# Side-chain swaps in a nanobody against phosphopantetheine adenylyltransferase

This site on phosphopantetheine adenylyltransferase posed a mixed chemical problem: covering nonpolar helical side chains while accommodating the polar loops and charged groups beside them. All structures were predicted, and each effect came from comparing modelled interfaces, not from measurement.

Target sequence: MRRAVSSGSFDPVTNGHVDLFERAANQFDELIIVVSVNNKKSPLFSLEERVALLKQATAHIPNIVVEPFTGLLVEYAKTNGASAIIRGLRSSTDYDYEENIAAMNKTIVPEVDTLFFMTKPEYSYVSSSIVKEAASYGSDVSSLVPEPVAQALKKAYTVNG

Starting nanobody: QVQLQESGGGLVQAGGSLRLSCAASGRTDSLEVMGWFRQAPGKEREFVTAISLSDGRTNYADSVKGRFTISRDNAKNTAYLQMNSLKPEDTAVYYCAGAGIDYTSATGEKIYWGQGTQVTVSS

Structure prediction before any mutation:
Amino acid sequence: MRRAVSSGSFDPVTNGHVDLFERAANQFDELIIVVSVNNKKSPLFSLEERVALLKQATAHIPNIVVEPFTGLLVEYAKTNGASAIIRGLRSSTDYDYEENIAAMNKTIVPEVDTLFFMTKPEYSYVSSSIVKEAASYGSDVSSLVPEPVAQALKKAYTVNG
Amino acid sequence: QVQLQESGGGLVQAGGSLRLSCAASGRTDSLEVMGWFRQAPGKEREFVTAISLSDGRTNYADSVKGRFTISRDNAKNTAYLQMNSLKPEDTAVYYCAGAGIDYTSATGEKIYWGQGTQVTVSS
């Protein structure tokens, strides 16, 4: 079994993330999406909400597993028999940063490689922060995020602000 | 946050030796690996070596294998780089780096950088 992992906060998951997951899942027998147990002071969605939205958003991808985790991703990959960490890249600046992290991860677990997928141009400007900002002003974000996420954002900003 | 402070750089003749130190302070319990990168004028920053803070496993760039040795002193939160048989090609600014679990990053990891220390190897 060829297994890969990808990690993030996914607060919330976006269409850019789903595109990455679809392309990575086509290359492996299983893709584990690791949801960071995030210590950010003010996440919009709870860990349970982020996991649930992610499962809904990836329901069409049969070889996806979604799991929360606290710790170092490369150690998780080793423990779970994953051979690869999947990262999305939006720019050459991201590549320099990500290459340095990959070199340090190679020191920790040499058998795990980092694979980079270039983000499609239409998603290069899509981030969870941009999506949340747009939704907070009442903008329609349905083209940027999966439908369950769009509904969750509407609820988050029309009830509480 | 983590702060990294390098020391030990300088001018040395080819074939000589230098020892660099990097002291970590702040939230050092979040660090899993420490290491060194270097950047020569007009070149991109490149990986030199790193050591796992948990089990001591090391990784070296091919260009420095057999000549450089990384070590650590966990009690002092300090990594050391012993550089032997130095060549003019080793001339660069050497940056200490630390990486570990990032509580604020979407990727779950963060790399911290020192200010850099100059190493100049004359022929």

Numbering is sequential along each chain, not by an antibody scheme. Every swap was made in the binder, on the incumbent, meaning the best design so far.

## S52V/Y103L

Binder S52 in CDR2 grazed target T107, and Y103 in CDR3 grazed target N38, N39 and K40. The variant was predicted to perform far better than the start and became the incumbent. V52 packed against target T107, while the L103 and A106 backbones hydrogen-bonded to target N39 and S36, respectively. Added nonpolar contact, a better-seated loop, or both may have helped.

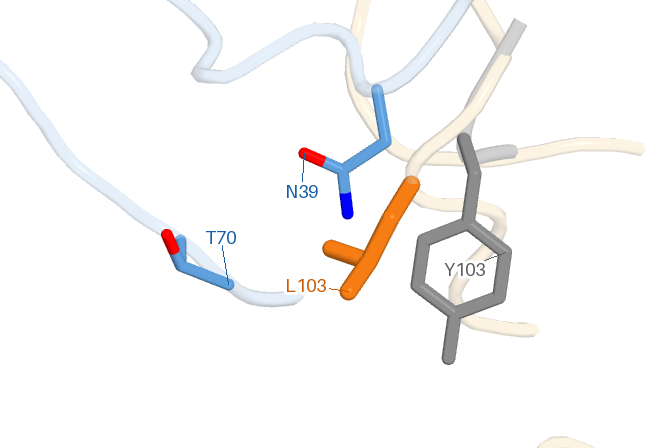
Y103L beside target N39 and T70, with the old side chain gray, the new one orange and target residues blue. Here and below, any dashes link polar atoms that lie close in one sampled model; the text counts only contacts that most of the models share.

## R57P/L103I/S105W

Binder R57 and L103 hydrogen-bonded to the target backbone at I108 and N39, respectively, and S105 brushed target S36 and N38. This variant was predicted to engage far less strongly than the incumbent. No reliable pose emerged, so contacts could not explain the loss.

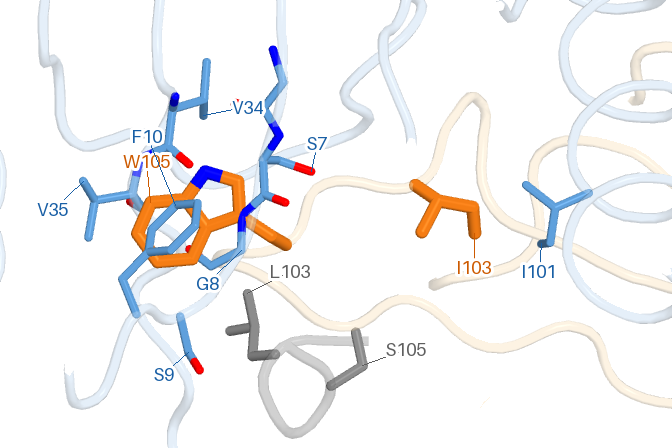
S105W and L103I laid onto the earlier pose, near target S6 through F10, V34 and V35.

## N59S/A99T

In CDR2, N59 packed against and hydrogen-bonded to target T107; in CDR3, A99 touched target M104. Predicted binding suffered. Both replacements kept their packing partners, but S59 lacked the hydrogen bond, a loss that perhaps outweighed gains elsewhere.

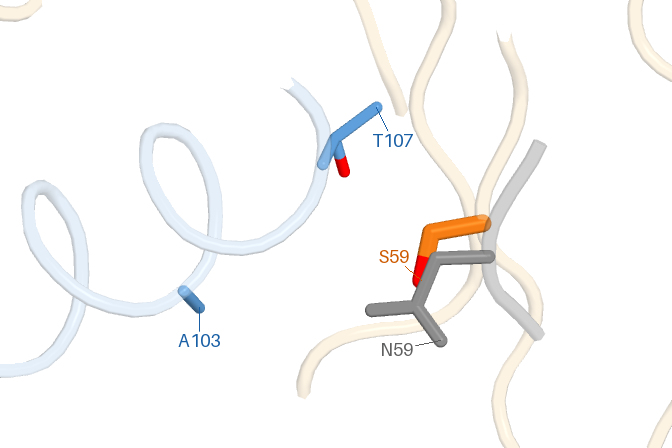
N59S beside target A103 and T107.

## A99Y/A106E/T107L

Binder A99 touched target M104, while binder A106 and T107 held the target's S9 and S36 region through backbone hydrogen bonds. With these swaps introduced, the computed verdict was improvement, and all three were carried forward. Y99 spread across target L72, I101, M104, N105 and I108, hydrogen-bonding to N105. E106 hydrogen-bonded to target S9 and formed a salt bridge with K40, and L107 packed against target G8. Fuller packing and charge pairing were both plausible contributors.

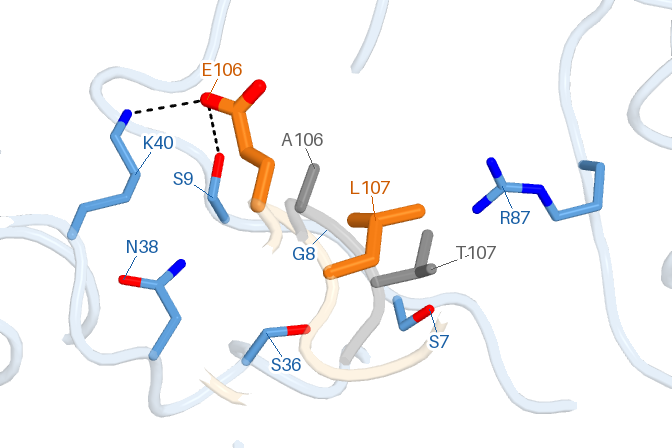
A106E and T107L near target G8, S9, S36, N38 and K40.

## V33L

V33 in CDR1 rested on target M104 and I108. The outcome for modelled engagement was a large loss. L33 also reached target T107, but binder L107 lost target G8 and binder I111 lost target M104. The longer side chain may have disturbed an already snug fit.

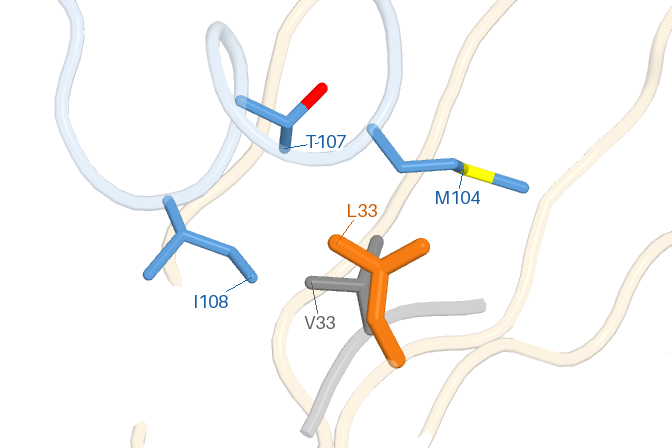
V33L against target M104, T107 and I108.

## N59H/A97L/I111M

Binder N59 hydrogen-bonded to target T107, A97 skimmed target M104, and I111 lay against target Y97, N100, I101 and M104. The predicted effect was strongly unfavorable for binding. The pose shifted: M111 kept its partners, but H59 traded target T107 for I108, and L97 still only skimmed M104. Added bulk may have displaced the binder along the helix.

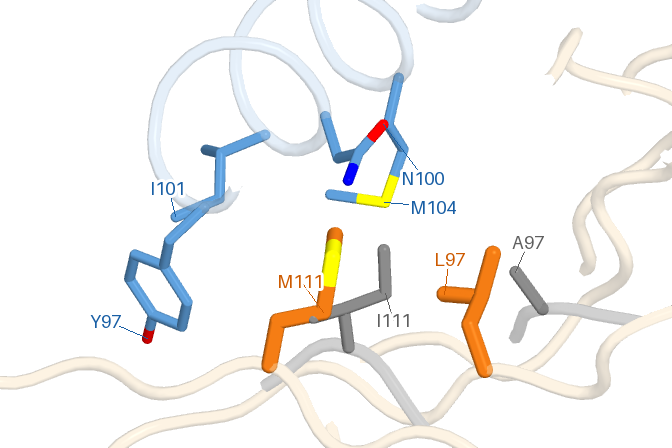
I111M and A97L near target Y97, N100, I101 and M104.

## G100Y

G100 in CDR3 made marginal contact with target L72. The G100Y form was predicted to perform far worse than the incumbent. The tyrosine found no stable partner, the pose moved, and hydrogen bonds to target N39 and S9 disappeared. Glycine's small size or backbone freedom probably supported the loop's shape.

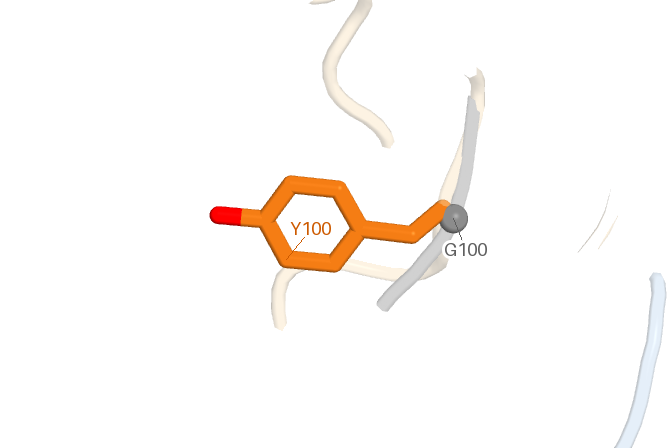
G100Y, with the old binder laid onto the new pose and no target residue close enough to draw.

## I111L

I111 in CDR3 packed against target Y97, N100, I101 and M104. The I111L variant engaged more strongly in the model and became the incumbent. Leucine kept the same partners and binder V33 regained target T107, although Y99 lost target N105 and I108. Moving the side-chain branch outward may have suited the helix, but the contacts alone did not explain the gain.

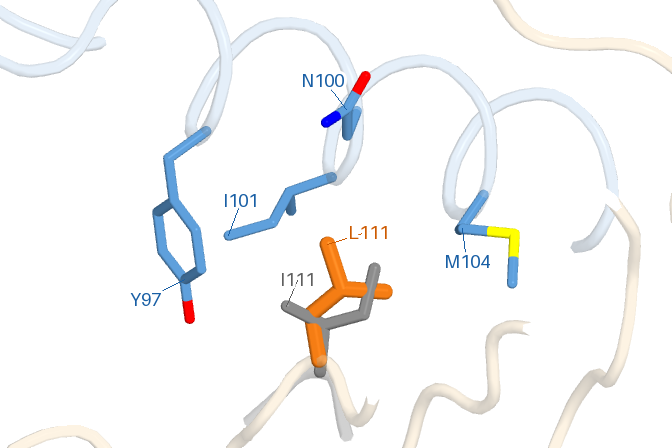
I111L against target Y97, N100, I101 and M104.

## I51V/L107R

I51 in CDR2 grazed target T107, and binder L107 packed against target G8. Here, predicted binding suffered. V51 remained peripheral, while R107 formed a salt bridge with target E98 but lay against target R87. Repulsion between the arginines may have outweighed that pairing.

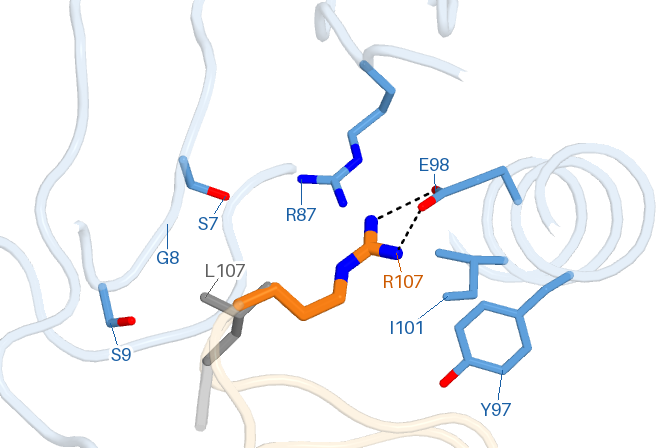
L107R near target G8, R87, E98 and I101.

## R57L/G100N/L107R

Binder R57 hydrogen-bonded to the backbone of target I108, G100 brushed target L72, and L107 touched target G8. The computed verdict was severe impairment. L57 lost the hydrogen bond, binder N100 added no firm contact, and R107 again met both target E98 and R87. The missing bond, lost glycine and charge repulsion could each have contributed.

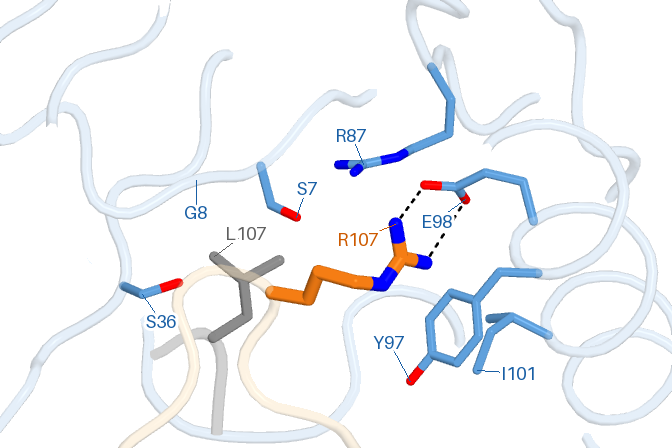
L107R near target G8, R87, Y97 and E98.

## E32D/L103V/L107M

E32 in CDR1 touched target L72 and I108 near the like-charged E75; binder L103 grazed target N38 and K40, and L107 met target G8. The outcome for predicted engagement was a loss. The shorter D32 avoided E75 but lost I108, V103 stayed peripheral, and M107 packed against target S7 and R87 instead. Lost packing possibly outweighed any electrostatic relief.

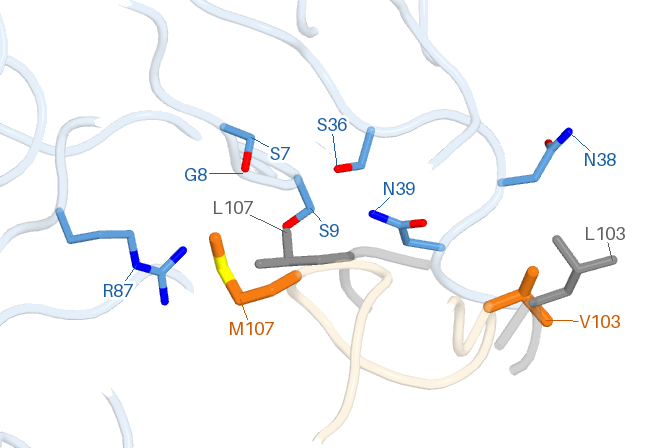
L107M and L103V near target S7, G8, N38, N39 and R87.

## E109N

E109 in CDR3 packed against target L72 and hydrogen-bonded to the backbone of target L73. The modelled effect was unfavorable for binding. N109 only brushed L72, probably being too short to keep either interaction.

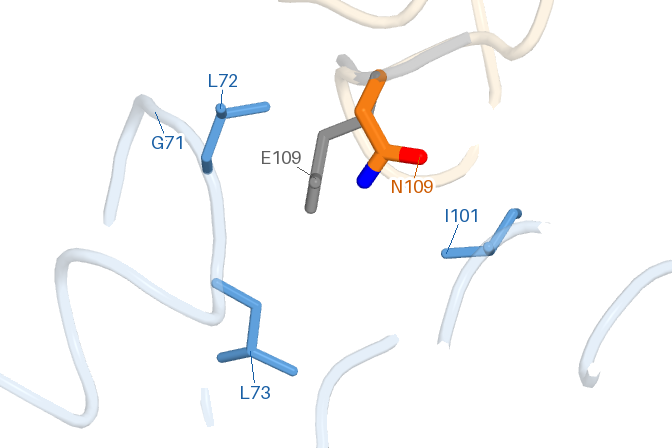
E109N beside target G71, L72, L73 and I101.

## A97L

A97, at the base of CDR3, lightly touched target M104. The A97L form was predicted to perform far worse than the incumbent. L97 now packed against M104, but binder E32 lost target I108 and V33 lost target T107. Making room for leucine apparently unsettled neighboring contacts.

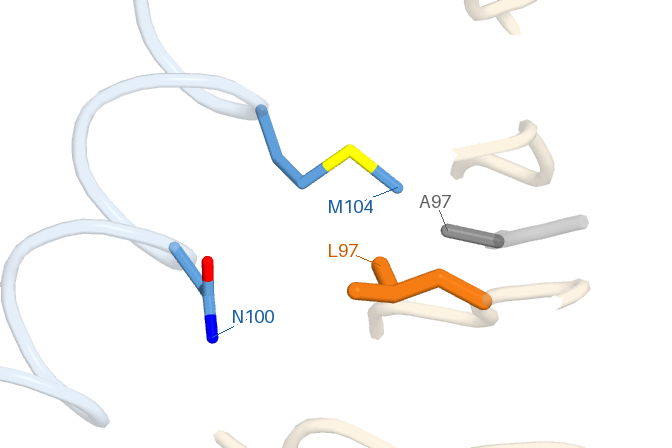
A97L beside target N100 and M104.

## V33L/G98V/E109Q

Binder V33 covered target M104, T107 and I108, G98 skimmed target M104, and E109 held target L72 and L73. This variant was predicted to engage far less strongly. L33 kept its partners, V98 found no consistent one, and Q109 retained only the L73 hydrogen bond. V33L had been harmful alone, so crowding there was a likely contributor.

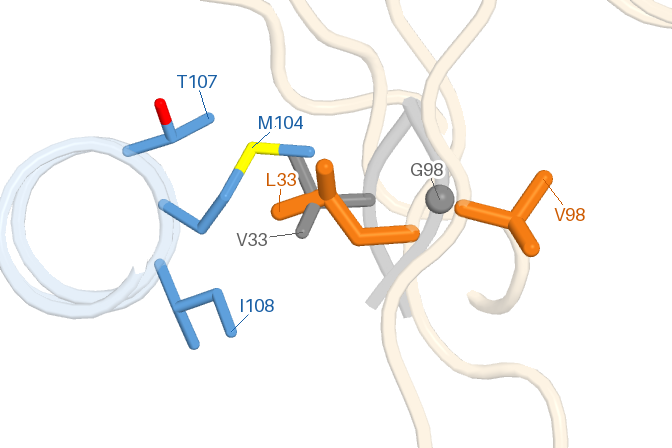
V33L and G98V near target M104, T107 and I108.

## G98I/Y99L/L103V

In CDR3, G98 skimmed target M104, Y99 packed against target I101 and M104, and L103 grazed target N38 and K40. Predicted binding suffered greatly. I98 made no lasting contact, L99 exchanged target I101 for L72, and V103 packed against N38 and K40. A branched residue replacing glycine may have strained the loop, though losing the aromatic ring could also have mattered.

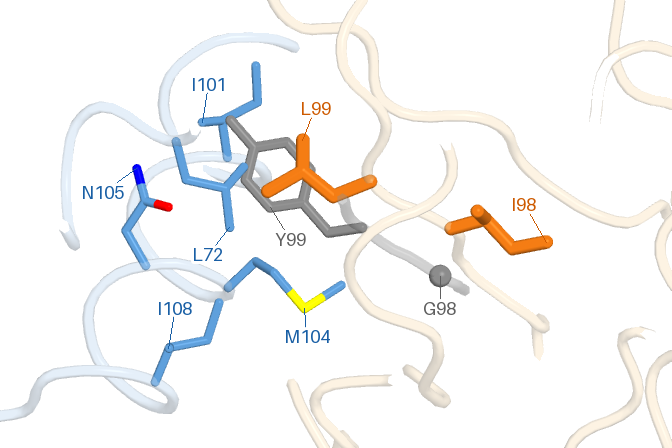
Y99L and G98I near target L72, I101, M104, N105 and I108.

## T58S

T58 in CDR2 scarcely reached target T107. The computed verdict was essentially no change, and the incumbent stayed. Serine was equally peripheral, suggesting that threonine's methyl group contributed little.

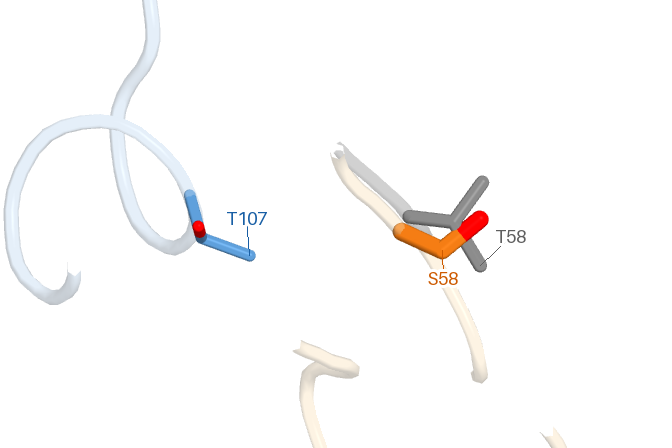
T58S beside target T107.

## The final design and the target's preferences

The best design was the incumbent established by I111L. It carried S52V/A99Y/Y103L/A106E/T107L/I111L and was predicted to bind far better than the start, with a confidently modelled interface.

Final sequence: QVQLQESGGGLVQAGGSLRLSCAASGRTDSLEVMGWFRQAPGKEREFVTAIVLSDGRTNYADSVKGRFTISRDNAKNTAYLQMNSLKPEDTAVYYCAGYGIDLTSELGEKLYWGQGTQVTVSS

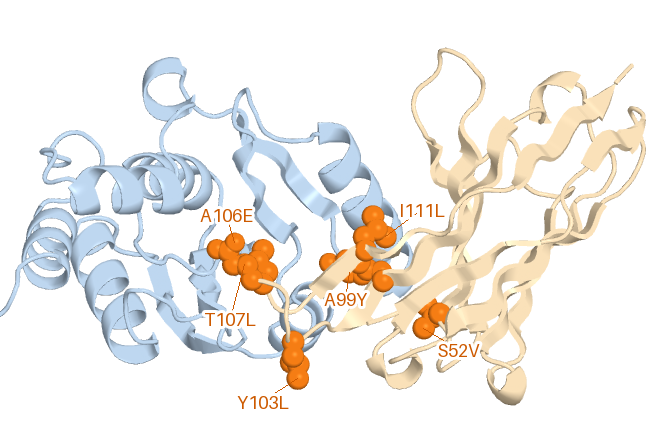
The final complex, with the target pale blue, the binder pale orange and side chains differing from the start as orange spheres.

The predictions favored close-fitting nonpolar cover for the target helix from Y97 to I108, supplied by binder V33, V52, Y99 and L111 alongside framework F37, F47 and W113. Binder I101 covered target G71 and L72, and binder L107 met target G8. Around this core, they favored polar side chains long enough to hydrogen-bond: binder R57, N59, E106 and E109. Of the retained swaps, only I111L was tested alone.

The clearest things to avoid were extra bulk at binder positions 33, 97 and 100 and a shorter side chain at 109. Replacing binder G98, R57 or N59, or placing arginine beside target R87, was also disfavored, though only in combined swaps. Throughout, a new local contact was a poor guide to predicted binding unless the rest of the interface was considered too.